# Side-chain replacements in a minibinder against a Rhodobacterales protein

The target is the Rhodobacterales protein annotated as twin-arginine translocation pathway signal, or possibly one domain of it.

Target sequence: MPKDRVCATDTALPVTRRAALTGAAALAASLPPASSVMAGASEDPILPLYREWVQARKDWYALADLPGNEDWDSPETIEAQDREDRAFWALCDLTPCSMEGVAALAHVLWVLDGPSVVPTHPEYADQCAWPENRLLAAIWRAGSGQTGLPGAA

Starting binder sequence: MDDELEELEEELVEESIRKRMEKLREMIEELREDLESDDIRDAERRIRNIRRRLKRVEYLIYRNGSSPFYDEFDEILREAQELKEKIREKRR

Here is the predicted structure of the unmutated complex.
Amino acid sequence: MPKDRVCATDTALPVTRRAALTGAAALAASLPPASSVMAGASEDPILPLYREWVQARKDWYALADLPGNEDWDSPETIEAQDREDRAFWALCDLTPCSMEGVAALAHVLWVLDGPSVVPTHPEYADQCAWPENRLLAAIWRAGSGQTGLPGAA
Amino acid sequence: MDDELEELEEELVEESIRKRMEKLREMIEELREDLESDDIRDAERRIRNIRRRLKRVEYLIYRNGSSPFYDEFDEILREAQELKEKIREKRR
């Protein structure tokens, strides 16, 4: 019996059959502790936190240029900052169990420690070519199935 | 958009960029205080906030082609990067 399934979630499985067949029957066939076995039916815990992180950043950027918010200290801006910070620290405590989770952490790390400039800056292409950024982008591409580079926002 | 209208829009954006760069300099001084006090957790939070704001200001500068700000912004960016490296040196 596998003790702990770390990742290996794979989209090669038929999604409709998996969703339709694994719901109630998988739960009824085995009654181990809900946390360990229910994890096979549940989403990588990285992903809800990552989506919160993304949404908080989007909310922050929507407020960033508003007149009167030049100090980035409106209550709504601070609230978005706090949501992002909470999600960020929670993500730091988890290990992904899916390739989507791996890509999510790679994107977060790209924003934290990737290129220090935005894509329109003359140095952006050079910084993307630094070995550490090339490795991180490769991890993100492998996990996300996408081409190119992680979003810089 | 004709040249006069474009100049007015550029002036408004430039004033906003200047104010935001002044705020960034204040945040950088606060980060220096965090490091002098060995408040590494506060420094780590502040540098993440500074980097996000730096990228937003940089976007504004380059979207609008506001070339008078390029050198000054690059100085701020370099200073923030230097302090980020000091945070890494102080981690245990």

All structures and binding outcomes here are computed predictions, and none comes from an assay.

## Round 1: E44D

E44D, placed in the starting design, leaves predicted binding where it was. On the binder's second helix, Glu44 only grazes target Trp89. The shorter aspartate keeps the charge and settles against the ring to no evident benefit, so the starting sequence remains the working design.

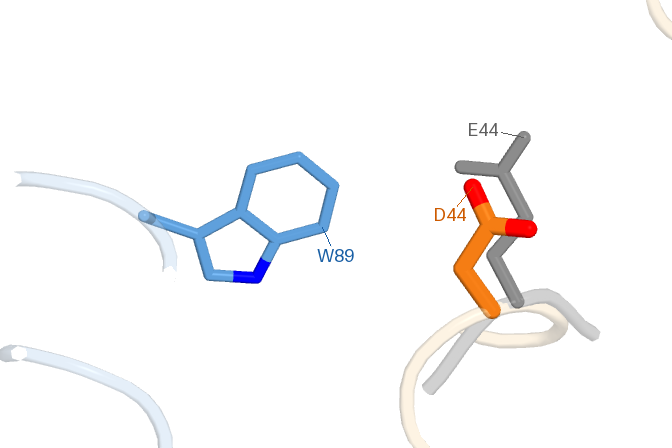
E44D beside target Trp89, with the old side chain gray, the new one orange and the target's residues blue. Throughout, dashed lines are the polar contacts of just the one model drawn; the discussion ignores those that don't recur across predictions.

## Round 2: R51K/K84R

R51K/K84R is worth a look because it doesn't move modelled binding. Lys51 still hydrogen bonds to the target backbone at Val111 and Leu112. Arg84, on the third helix, preserves the bond to target Leu112 and the salt bridge with target Asp113. Either basic side chain seems to serve, and the pair is set aside.

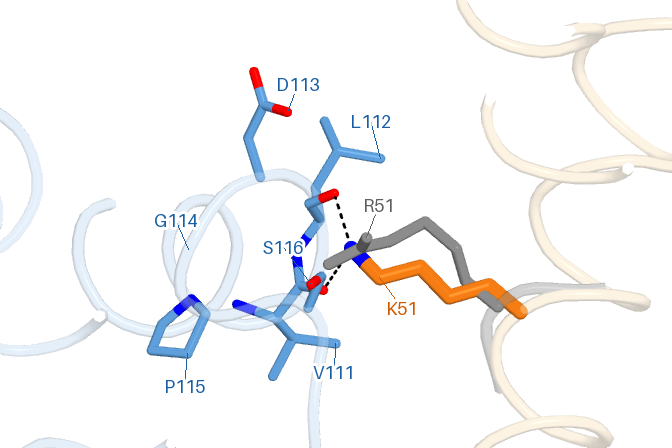
R51K with target residues Val111 through Ser116.

## Round 3: R45H

The R45H variant is predicted to bind on par with the working design. Arg45, on the second helix, forms salt bridges with target Asp82 and Asp85, whereas histidine merely rests against the latter. Those bridges appear dispensable in this setting, though arginine stays.

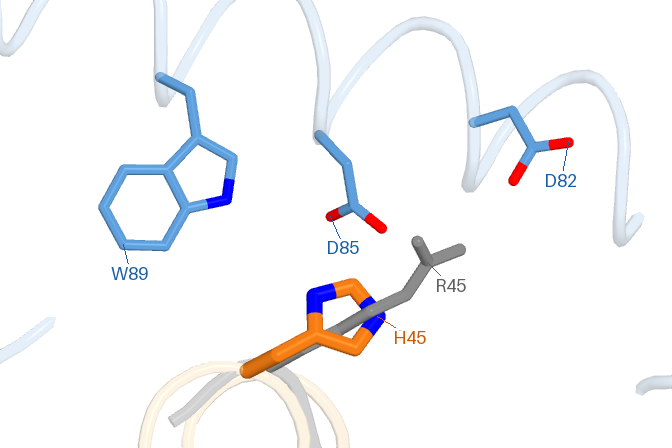
R45H near target Asp82, Asp85 and Trp89.

## Round 4: Y59F

Putting Y59F into the working design leaves computed binding unchanged. Neither ring makes a lasting target contact from this second-helix position, which probably explains why the hydroxyl is not missed. Tyr59 is retained.

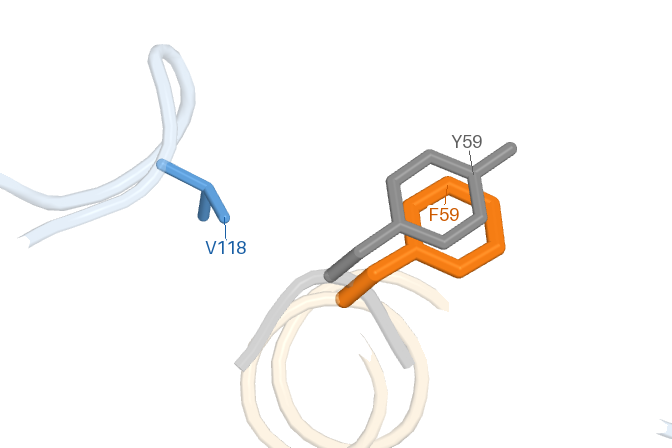
Y59F with target Val118.

## Round 5: E58L/D74E

E58L/D74E is of interest because predicted binding doesn't move. On the second helix, Leu58 keeps glutamate's packing against target Val117, Val118 and His121 but loses its hydrogen bond to the Val118 backbone. On the third, Glu74 only brushes target His121, to which Asp74 was hydrogen bonded. Neither replacement is kept.

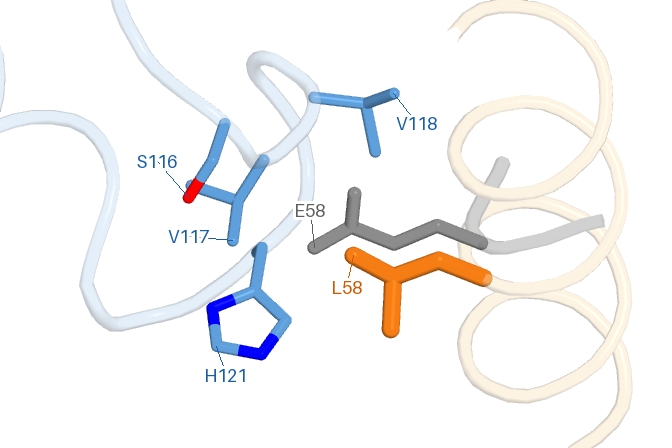
E58L among target Ser116, Val117, Val118 and His121.

## Round 6: R45K

The R45K variant is expected to match the working design in binding. Lysine holds the salt bridge to target Asp82 and lies against target Asp85, so this acidic patch still has a positive partner. The working design is unchanged.

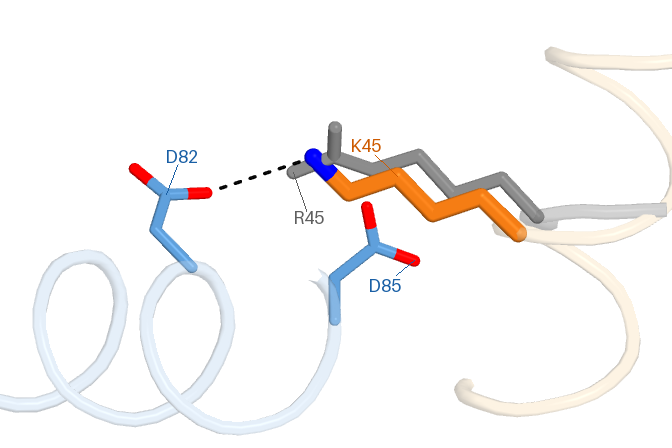
R45K with target Asp82 and Asp85.

## Round 7: R52M

R52M, placed in the working design, shifts predicted binding favorably. Arg52, on the second helix, pairs with target Glu84 but also sits close to the like charge of target Arg57. Methionine packs against that arginine and keeps the contact with target Trp60, while binder Arg48 takes over the Glu84 salt bridge. Relief of repulsion is the likely benefit, and Met52 is carried forward.

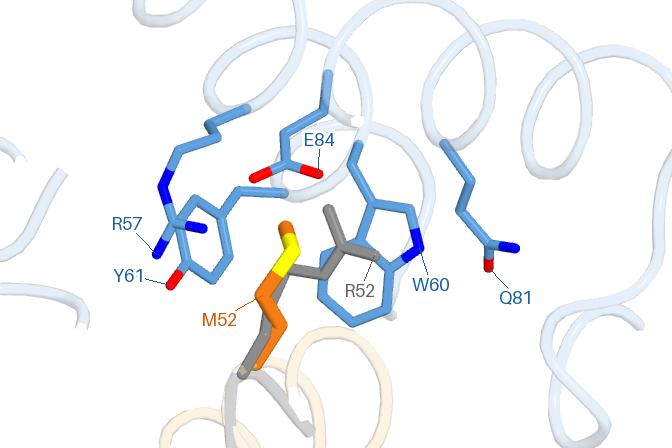
R52M among target Arg57, Trp60 and Glu84.

## Round 8: K55R

K55R merits a look because it doesn't alter modelled binding. Lys55, on the second helix, leans on target Val118. Arginine adds hydrogen bonds to the target backbone at Val111 and Ala152, but also approaches target Arg57, where repulsion may cancel the gain. Lysine stays.

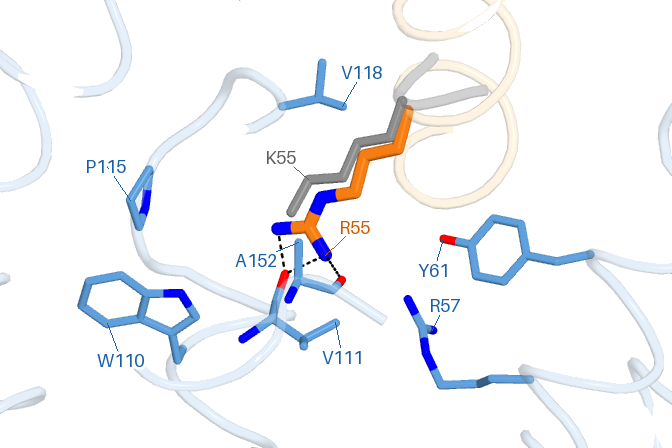
K55R with target Arg57, Val111, Val118 and Ala152.

## Round 9: R45H/R53Q

The R45H/R53Q variant is predicted to bind far more weakly than the working design. Arg53, on the second helix, lies against target Trp60 and Trp72 and hydrogen bonds to target Gln81 and the Trp72 backbone. The variant cannot be placed reliably, so its contacts are unknown. Since R45H alone was tolerated earlier, suspicion falls on R53Q or the combination. Both are dropped.

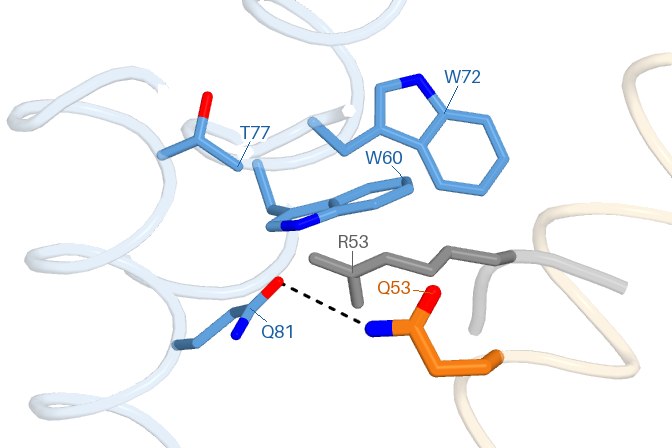
R53Q with target Trp60, Trp72 and Gln81.

## Round 10: M52Y/R53K

Introducing M52Y/R53K shifts computed binding favorably. Tyr52 keeps methionine's contacts with target Arg57 and Trp60, extends to target Val111 and Glu84, and hydrogen bonds to the latter. Lys53 retains arginine's contacts except the backbone bond to target Trp72. A neutral ring with a polar tip looks well suited here, although neither replacement is tested alone. Both join the working design.

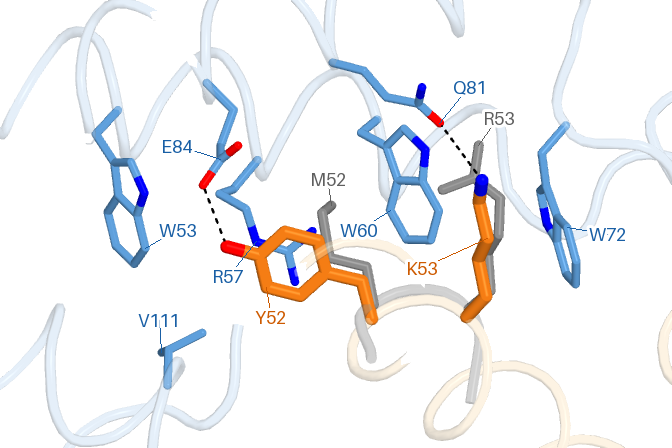
M52Y/R53K among target Arg57, Trp60, Trp72, Gln81, Glu84 and Val111.

## Round 11: L24F

L24F is worth a look because it impairs predicted binding. Both side chains reach target Trp72 from the first helix, but with phenylalanine, binder Arg20 loses its hydrogen bonds to the target backbone at Asp65 and Leu66. The bulkier ring may nudge the helix, at a cost that new contacts from binder Met27 and Lys55 don't repay. Leu24 stays.

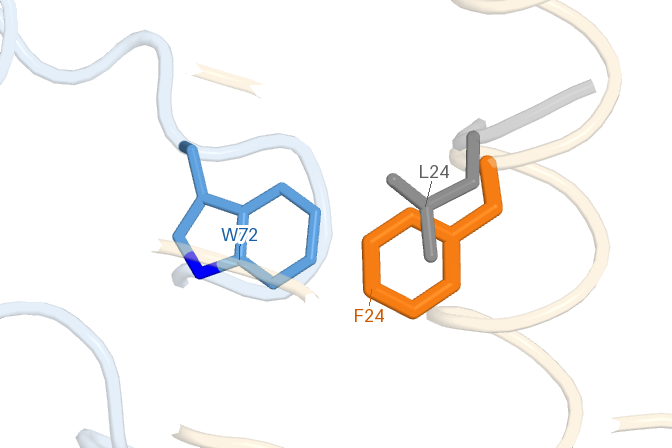
L24F beside target Trp72.

## Round 12: Y59W

The Y59W variant is expected to bind about as well as the working design. Tyrosine skims target Val118 and tryptophan skims target Asp65, so the larger ring finds little to pack against. It is not adopted.

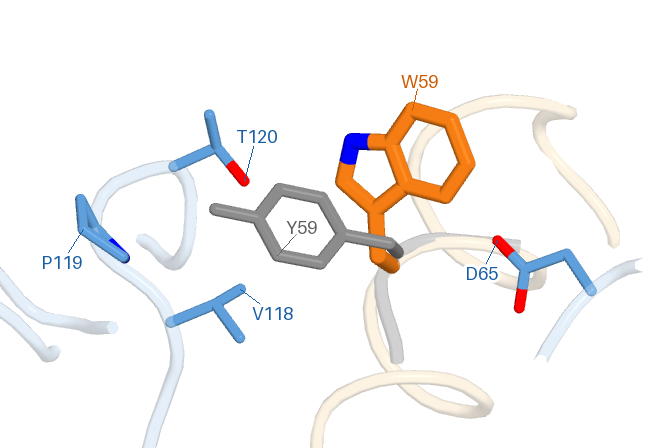
Y59W with target Asp65, Val118, Pro119 and Thr120.

## Round 13: R45F

R45F, placed in the working design, shifts predicted binding sharply for the worse. Phenylalanine cannot replace arginine's salt bridges to target Asp82 and Asp85, and no dependable model of the complex emerges. Given that histidine and lysine were each tolerated earlier, the trouble may be a wholly nonpolar ring facing carboxylates. Arg45 is retained.

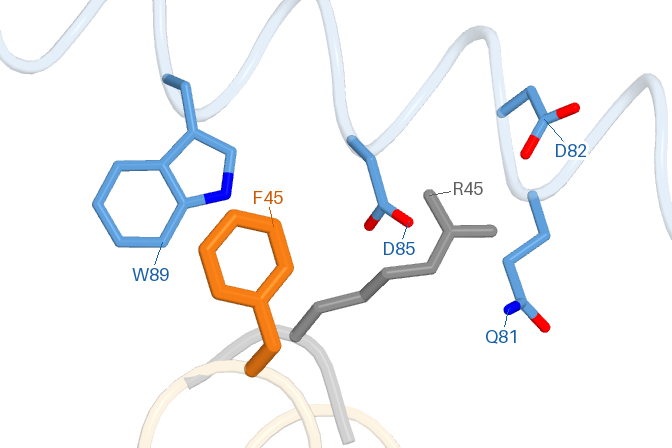
R45F near target Gln81, Asp82, Asp85 and Trp89.

## Round 14: N49Q

N49Q is of interest because computed binding holds steady. The extra methylene brings this second-helix amide from the fringe of target Gln81 into contact with it, but adds no hydrogen bond. Asn49 stays.

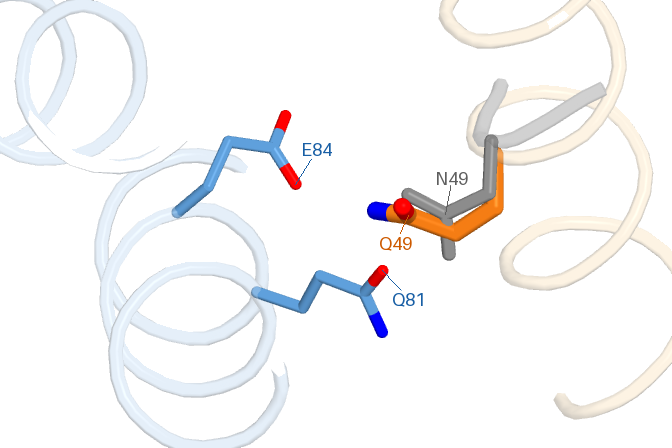
N49Q with target Gln81 and Glu84.

## Round 15: R48N/K84R

The R48N/K84R variant is predicted to bind much more weakly than the working design. Arg48 bridges to target Glu84 and Asp85 while lying against target Phe88 and Leu112. The short, neutral asparagine loses the bridges and scarcely reaches the hydrophobic pair, and binder Arg45 lets go of target Asp82. Arg84 preserves lysine's contacts and was tolerated in round 2, making R48N the likelier cause. Neither is kept.

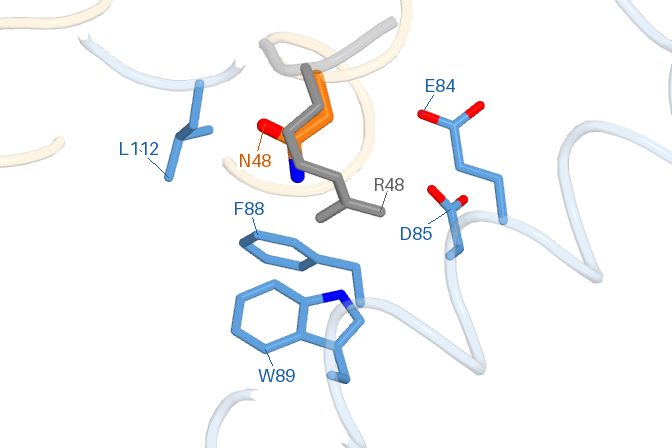
R48N among target Glu84, Asp85, Phe88 and Leu112.

## Round 16: R41L/D74H

Adding R41L/D74H leaves modelled binding where it was. Leu41, on the second helix, rests on target Trp89 as arginine did, and position 74 makes only glancing contact with target His121 either way. Binder Arg45 loses its bridge to target Asp82 without apparent cost. The pair is set aside.

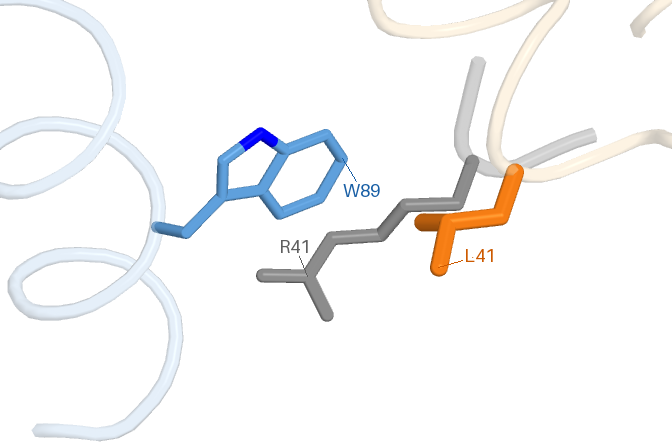
R41L beside target Trp89.

## Round 17: E58N

E58N merits a look because it improves predicted binding. Asparagine gives up contact with target Val117 but keeps the hydrogen bond to the target Val118 backbone, and binder Tyr59 and Tyr62 now engage target Thr120. Binder Lys55 also gains a bond to the target Val111 backbone. A shorter side chain that still hydrogen bonds, as the leucine of round 5 cannot, may let this target loop sit closer. Asn58 is carried forward.

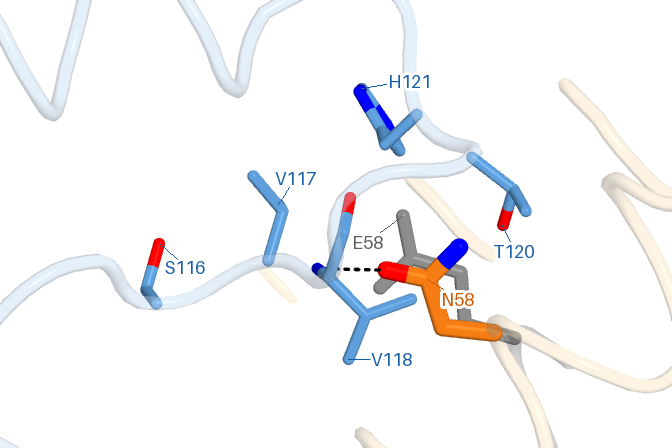
E58N among target Val117, Val118, Thr120 and His121.

## Round 18: K55L

The K55L variant is expected to bind more weakly than the working design. Leucine packs against target Val117 and Val118 but cannot make lysine's hydrogen bond to the target Val111 backbone, and binder Tyr59 and Tyr62 lose their hold on target Thr120. A long, polar-tipped side chain may help seat this loop. Lys55 stays.

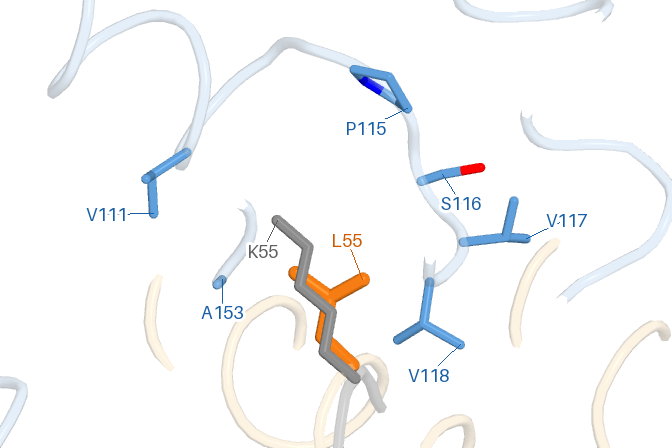
K55L with target Val111, Val117 and Val118.

## The final design and what the target wants

The best design carries R52Y/R53K/E58N relative to the start. It is predicted to bind far better than the starting design, and its interface is modelled with confidence.

Final binder sequence: MDDELEELEEELVEESIRKRMEKLREMIEELREDLESDDIRDAERRIRNIRYKLKRVNYLIYRNGSSPFYDEFDEILREAQELKEKIREKRR

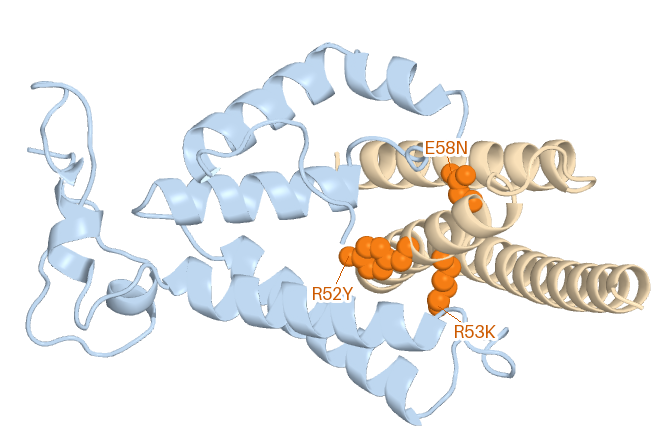
The whole final complex, with the target pale blue, the binder pale orange and the side chains that differ from the start as orange spheres.

The predictions favor a binder whose second helix carries the interface, presenting basic side chains to the target's acidic patch. Arg48 appears especially valuable, combining salt bridges with hydrophobic packing, while position 45 accepts arginine, lysine or, in the starting design, histidine. Beside target Arg57, they favor an uncharged residue at 52, best as tyrosine together with Lys53 against the target's tryptophans.

Along the target stretch from Val111 to Pro122, they favor lysine or arginine at binder positions 51, 55 and 84, and a short amide at 58. On the first helix, Leu24 suits target Trp72 while Arg20 holds the nearby target backbone.

The predictions argue against phenylalanine at 24 or 45, leucine at 55 and, less certainly, neutral amides at 48 and 53. The replacements tried at 41, 44, 49, 59 and 74 make little predicted difference.